Edits to a nanobody designed against ribonuclease VapC3

The target was ribonuclease VapC3, with the sequence: MPDKAVLDSSILAAMFFKEASSPKALKCAAECDPLTLDLAIVEVGSVAWKQIVFSGESKERALDAFRDCQDFITTACTLIKASDLTEEAFDIAVENKISYYDSLFLAAAQAEEMPLLTLDRRLYEKVKAKKDVRLV

The starting nanobody, numbered sequentially along its chain, was: EVQLVESGGGLVQPGGSLRLSCAASGFPIDSGLTSWVRQAPGKGLEWIGRIYILGLIYYNPSLQSLVTISRDNSKNTLYLQMNSLRAEDTATYYCARVYGRYLEGAYWGQGTTVTVSS

Co-folded model of the target and the binder:
């Protein structure tokens, strides 16, 4: 496990919304000094909404998990401003044919000279040859 | 009827160890984060650490080597283990359910006092 790493929203969501990958996400967060984008808060909010709408989770439970995740992001993580990375992320997204949001996390990892940790195998497989991305 | 009740405080010699408990009633201890916070006499609040809904623990970096937080969901109880205690660890220790800017939306216990003295 690296000393410092950028965590994407897939890891952050698994740390607070129970899923099969939660044990791996929790171990990752416990073993590195985390960085992430301020954008991650918004993406986790979307995850919380999906838990209610598509998975039948209670609003109270989903909101509790979302509040915990927001607290972790704002207190335990070094935050990187997504707005500083918009053009670098554009180039990464076009070159690798990946989502703009994924490319923002890659741009953050690249700018900080750190690996990106992800639970997203499709992202990992698409960029592992050129980018320091690690599948947790 | 929501309560957090701390216990286990007392007088302890320098170099000693102590385990504090925080019993929750009226809500599940694992329904959201719970924090340990302390206040030394005449000082402000100092955040010690917190445990999140799925069990991740985040410590104040300045205290991380001195303390261990654990949670027993079956007893609805949070614990703080403190080792190698020093005089400056003399404080009232609280458990609290706080969010965001540390203290928003909080339920606070009444505290348990730890005195480290010869």
């Amino acid at each position: 496990m690296p000393d410092k790493a950028v965590l994407d929203s897939s890891i952050l969501a698994a740390m607070f919304f129970k899923e099969a990958s939660s044990p791996k996400a929790l171990k990752c967060a416990a073993e590195c000094d985390p960085l992430t984008l301020d954008l991650a808060i918004v993406e986790v909010g979307s995850v919380a909404w999906k838990q209610i709408v598509f998975s039948g989770e209670s609003k109270e439970r989903a909101l509790d998990a979302f509040r915990d995740c927001q607290d972790f992001i704002t207190t335990a993580c070094t935050l990187i401003k997504a707005s500083d990375l918009t053009e670098e992320a554009f180039d990464i997204a076009v070159e690798n044919k990946i989502s703009y949001y994924d490319s923002l996390f890659l741009a953050a990892a690249q700018a900080e000279e750190m690996p990106l940790l992800t639970l997203d195998r499709r992202l990992y497989e698409k960029v592992k040859a050129k980018k320091d991305v690690r599948l947790v | 009827e929501v309560q957090l009740v701390e216990s286990g405080g007392g007088l302890v010699q320098p170099g000693g160890s102590l385990r504090l408990s925080c019993a929750a009633s009226g809500f599940p201890i694992d329904s959201g984060l719970t924090s340990w916070v302390r206040q030394a006499p005449g000082k402000g609040l100092e955040w010690i650490g917190r445990i999140y809904i799925l069990g991740l623990i985040y410590y104040n970096p300045s205290l991380q080597s001195l303390v261990t937080i654990s949670r027993d969901n079956s007893k609805n109880t949070l614990y703080l283990q403190m080792n190698s205690l020093r005089a400056e660890d003399t404080a009232t220790y609280y458990c609290a359910r706080v969010y965001g800017r540390y203290l928003e939306g909080a339920y606070w216990g009444q505290g348990t006092t730890v005195t480290v003295s010869s």

All structures and binding outcomes described here were computed rather than measured.

The first mutant carried proline in place of the binder's Leu33, in CDR1, and came out far behind the starting design, the initial reference, in the prediction. Leucine had rested against target Asp68 and Asp71, with its backbone hydrogen-bonded to Asp68. Proline, which has no amide hydrogen, still touched Asp68 but lost the bond, a likely cause of the decline. Binder Ile53 also lost contact with target Phe16, and binder Leu56 with target Ala29 and Ala30.

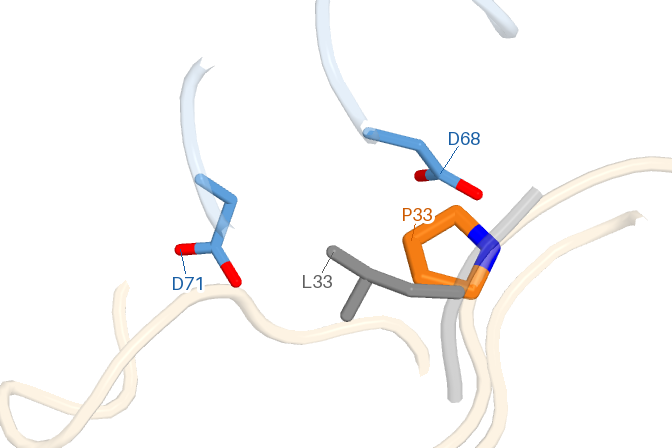
Proline in place of Leu33, with the old side chain gray, the new one orange, and target Asp68 and Asp71 blue. Dashes in these pictures mark polar contacts in a single prediction; the text counts only contacts that most of the models share.

Valine in place of Ile53, in CDR2, was predicted to be very damaging. Isoleucine had contacted target Phe16, Ala65 and Asp68 and made a backbone hydrogen bond to Asp68. Although valine is only one carbon smaller, the mutant could not be placed reliably on the target.

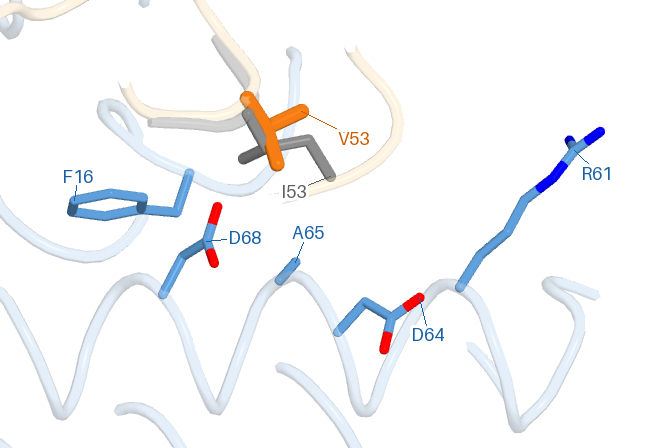
Valine in place of Ile53, with target Phe16, Ala65 and Asp68.

With arginine in place of Tyr52 and histidine in place of Ile53, the modelled interaction became much weaker. The tyrosine had lain against target Phe16, Asp68, Asp71 and Phe72 and hydrogen-bonded to Asp71. Both replacements may have suited the nonpolar phenylalanines poorly, but no dependable complex emerged to show this.

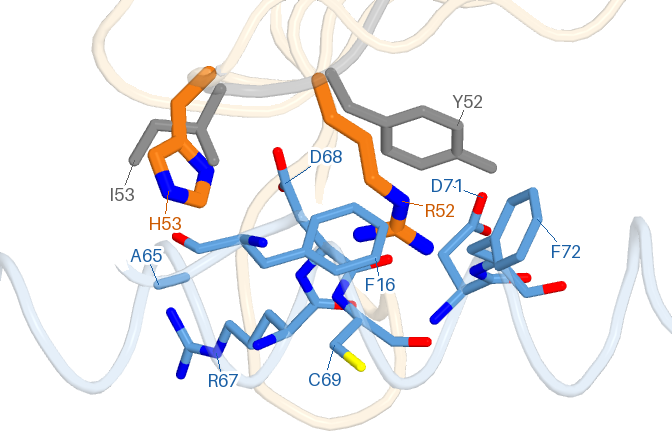
Arginine and histidine in place of Tyr52 and Ile53, overlaid on the earlier pose, with target Phe16, Asp68, Asp71 and Phe72.

Phenylalanine in place of Leu54 fell far behind the reference in the prediction. This CDR2 leucine had nestled among target Met15, Phe16, Phe17, Lys18 and Leu26. The mutant's placement was uncertain, and the rigid ring may have been too bulky for that site.

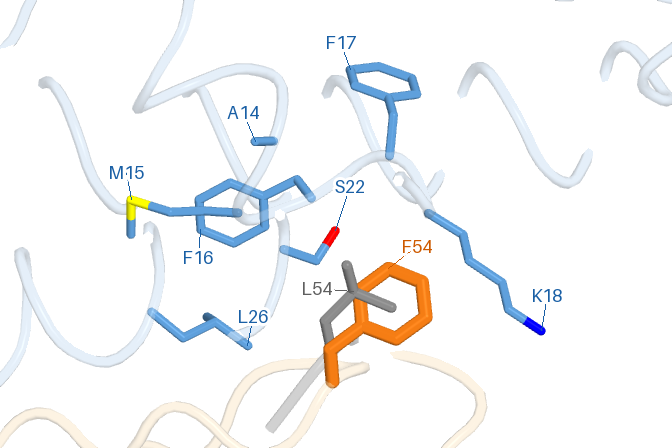
Phenylalanine in place of Leu54, with target Met15 to Lys18 and Leu26.

Tyrosine in place of Gly32, together with valine in place of Leu54, was predicted to be severely damaging. The glycine had only grazed target Asp68. A ring there might have crowded CDR1, and valine might have fallen short of leucine's partners, but no clear binding arrangement was found and the effects were not separated.

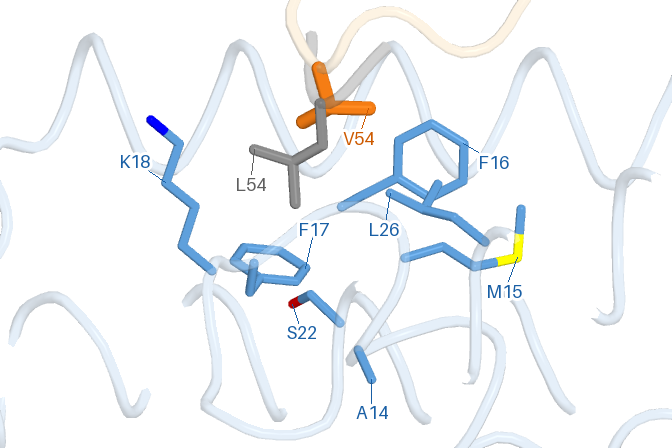
Valine in place of Leu54, with target Met15 to Lys18 and Leu26.

Threonine in place of Asp30 and leucine in place of Gly32 greatly weakened the modelled interaction. The aspartate had made no consistent contact, and the mutant had no trustworthy position on the target. Both mutants that enlarged Gly32 fared badly, suggesting a need for its small size or flexibility, although each carried another edit.

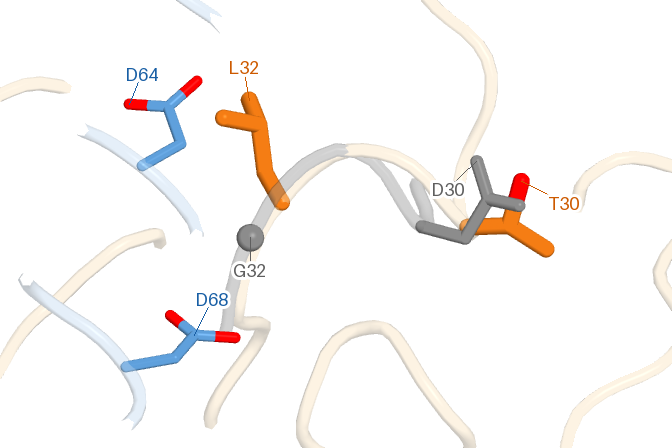
Threonine and leucine in place of Asp30 and Gly32, with target Asp64 and Asp68.

A mutant with tyrosine in place of Ile53 came out far behind in the prediction, and its contacts could not be established. With both smaller and larger replacements disfavored, the space beside target Phe16 and Ala65 appeared closely matched to isoleucine.

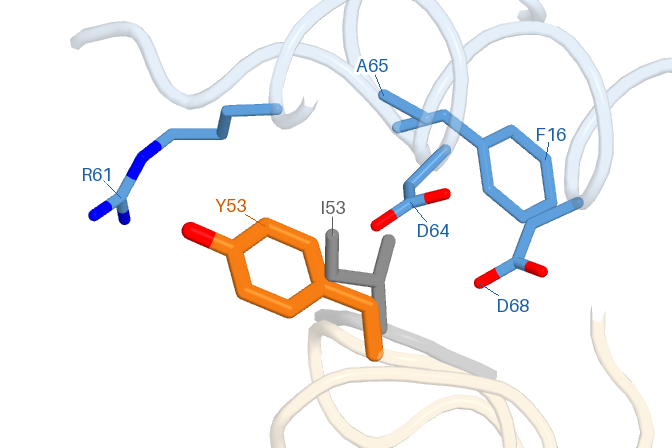
Tyrosine in place of Ile53, with target Phe16, Ala65 and Asp68.

Proline in place of Leu33, combined with phenylalanine in place of Leu103 in CDR3, was predicted to be highly damaging. The backbone bond to target Asp68 and the contact with Asp71 again disappeared, and binder Ile53 lost target Phe16. Neither residue at position 103 engaged the target steadily, so proline seemed sufficient to explain the result.

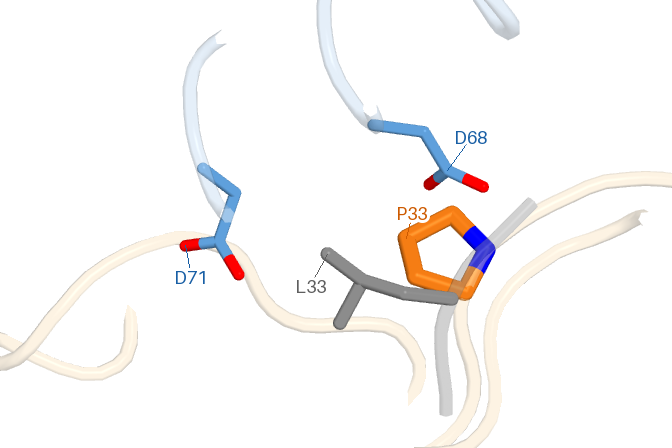
Proline in place of Leu33, with target Asp68 and Asp71.

With histidine in place of Leu54 and tryptophan in place of Leu56, the modelled interaction became weaker. The nanobody shifted, and histidine hydrogen-bonded to the backbone of target Met15 and, through its own backbone, to Asp68, but retained packing only against Phe16. Tryptophan kept target Phe72 while exchanging Ala29 and Ala30 for Met15, Phe16 and Leu26. These and other new contacts apparently did not offset the losses, which included the hold of binder Leu33 on target Asp68.

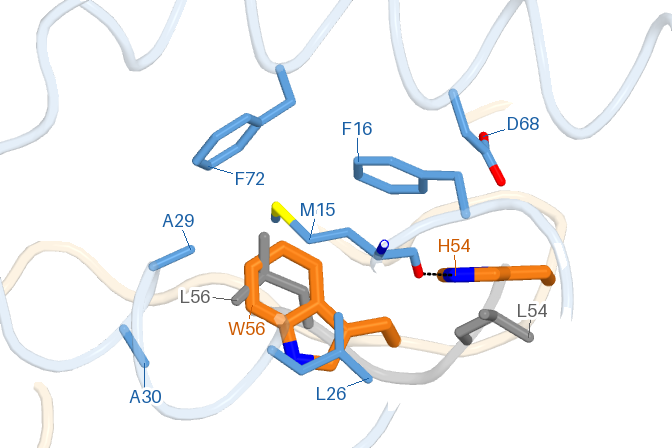
Histidine and tryptophan in place of Leu54 and Leu56, with target Met15, Phe16, Leu26, Asp68 and Phe72.

Tyrosine in place of Arg50 and histidine in place of Tyr52 left the mutant far behind in the prediction. The arginine had formed a salt bridge with target Asp71, to which Tyr52 had also bonded. Removing the charge and shrinking the ring may have loosened this grip, though the new complex was too uncertain to inspect.

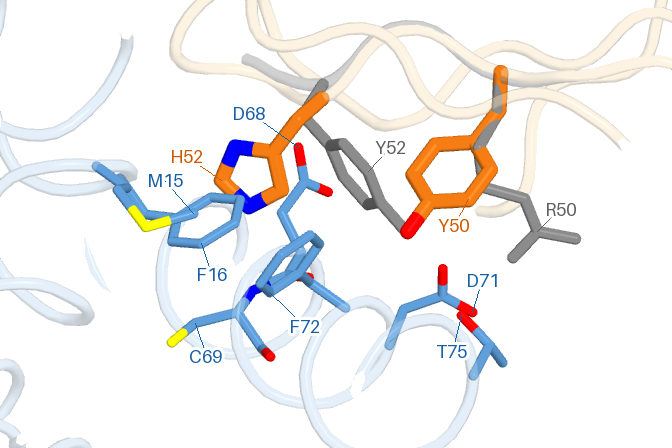
Tyrosine and histidine in place of Arg50 and Tyr52, overlaid on the earlier pose, with target Phe16, Asp71 and Phe72.

Tyrosine in place of Ser31 and valine in place of Tyr58 were together predicted to be advantageous, and this mutant became the reference. Serine had only brushed target Asp64, whereas the new ring reached target Arg61. In CDR2, valine gave up tyrosine's contact with target Thr75, including a hydrogen bond to its backbone, but kept Ala76 and gained Phe72. Either the longer reach or the new nonpolar contact could have been responsible.

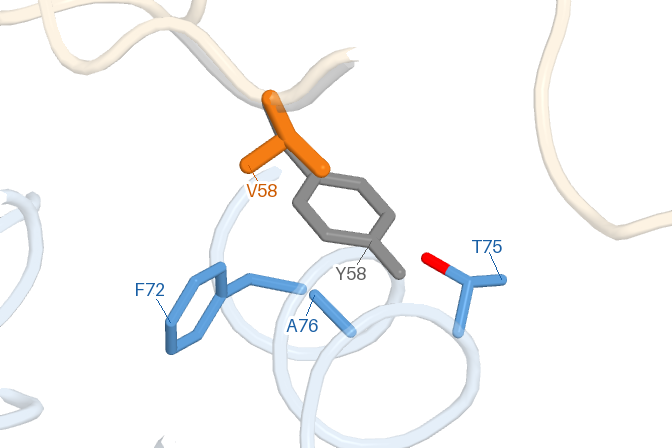
Valine in place of Tyr58, with target Phe72, Thr75 and Ala76.

Serine in place of Tyr31 and proline in place of Leu33 made the modelled interaction far weaker than that of the new reference. The contact with target Arg61 vanished, as did the backbone bond to Asp68 and some packing against Asp71 and Phe16. Because proline had been costly alone, serine's share was unclear.

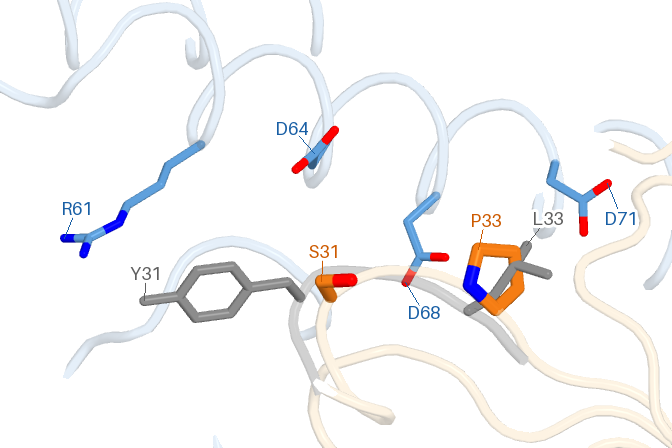
Serine and proline in place of Tyr31 and Leu33, with target Arg61, Asp64, Asp68 and Asp71.

Arginine in place of Leu33 was predicted to be tolerated, with no clear gain, and was not carried forward. It preserved leucine's contacts and added salt bridges to target Asp68 and Asp71. Binder Arg50 traded packing against Asp71 for a hydrogen bond to target Thr75, and binder Tyr99 lost target Arg67 and Asp71. These losses may have cancelled the benefit of the charge.

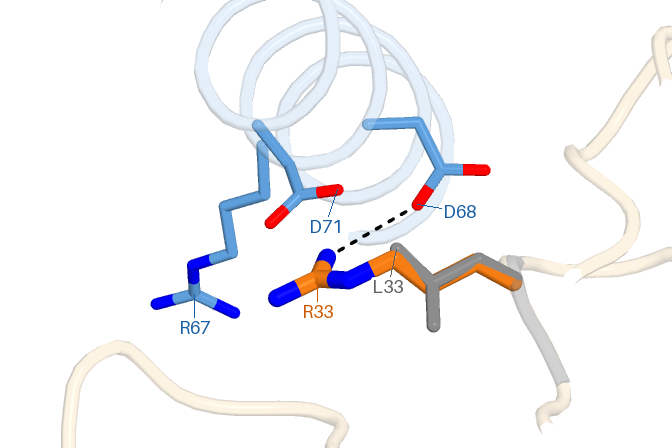
Arginine in place of Leu33, with target Arg67, Asp68 and Asp71.

Arginine in place of Tyr52, now alone, came out far behind in the prediction and gave no reliable complex. Despite the nearby target aspartates, a positive charge apparently could not replace the aromatic ring against target Phe16 and Phe72.

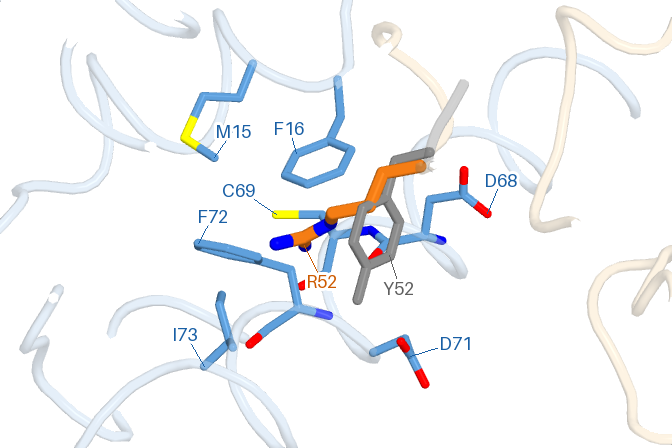
Arginine in place of Tyr52, overlaid on the earlier pose, with target Phe16, Asp68, Asp71 and Phe72.

With proline in place of Val98 and glycine in place of Leu103, the modelled interaction became stronger, and both edits entered the reference. Neither CDR3 position contacted the target consistently, before or after. Binder Tyr99 lost target Arg67 and Asp71, the backbone bond of binder Gly100 moved from Asp71 to Arg67, and binder Arg50 gained a hydrogen bond to target Thr75. The loop may have been reshaped, but the contacts did not clearly explain the gain.

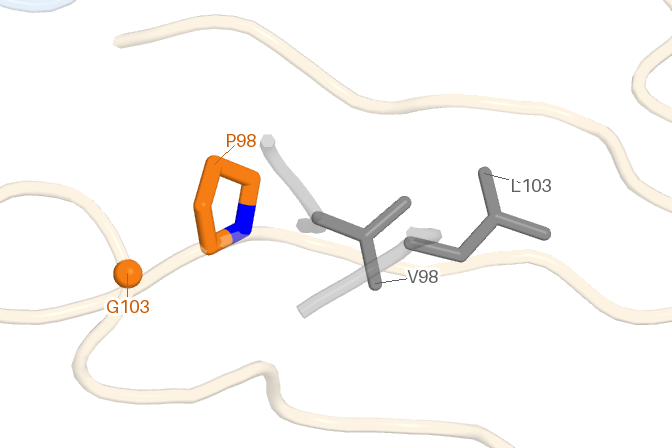
Proline and glycine in place of Val98 and Leu103, with no target residue near enough to draw.

Arginine in place of Leu33, introduced into this reference, came out ahead in the prediction and was retained. It again formed salt bridges with target Asp68 and Asp71 and kept its backbone bond, while binder Gly100 lost its bond to target Arg67. With the Tyr99 contacts already gone, the charge pairing may have come at a lower cost.

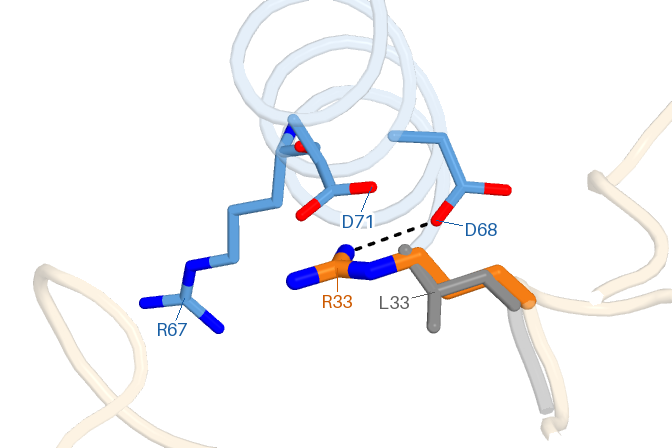
Arginine in place of Leu33, with target Arg67, Asp68 and Asp71.

Serines in place of both Tyr31 and Arg33 were predicted to be very damaging. Binder Ser33 bonded to target Asp68 through both backbone and side chain, but the salt bridges and packing there were lost, as was the contact from position 31 to target Arg61. New CDR3 contacts with target Arg67 and Asp71 apparently did not compensate, and neither edit could be blamed alone.

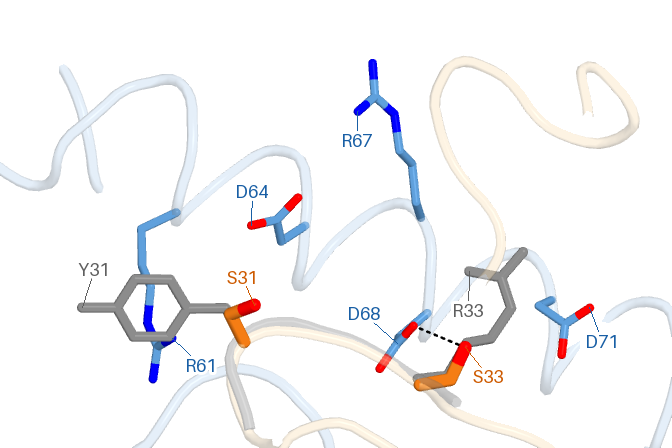
Serines in place of Tyr31 and Arg33, with target Arg61, Asp64, Asp68 and Asp71.

The best design, far ahead of the start in the prediction, carried Tyr31, Arg33, Val58, Pro98 and Gly103: EVQLVESGGGLVQPGGSLRLSCAASGFPIDYGRTSWVRQAPGKGLEWIGRIYILGLIVYNPSLQSLVTISRDNSKNTLYLQMNSLRAEDTATYYCARPYGRYGEGAYWGQGTTVTVSS

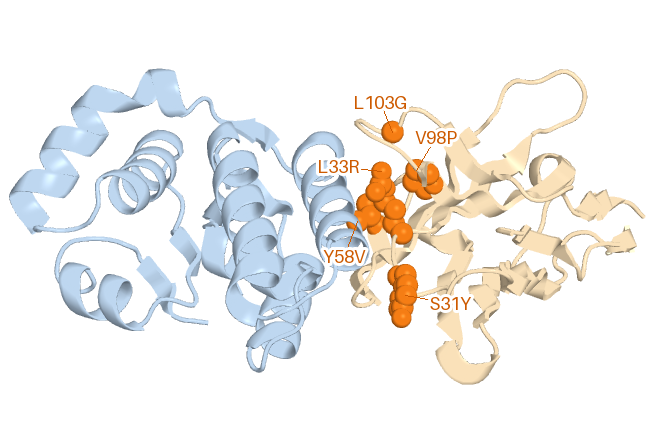
The final complex, with the target pale blue, the binder pale orange and side chains that differ from the start as orange spheres.

Overall, the predictions favored a binder that met target Asp68 and Asp71 with positive charge and hydrogen bonds while covering the nonpolar surface around target Phe16 and Phe72. Binder Arg50 and Arg33 supplied the charge, the latter helping only once Pro98 and Gly103 were present. CDR2 supplied the cover through an aromatic Tyr52 and aliphatic Ile53, Leu54 and Leu56, and Tyr31 and Val58 were favored as a pair. The predictions argued against proline at binder position 33, arginine at 52, a change of size at 53 or 54 and, less certainly, a bulky residue in place of Gly32.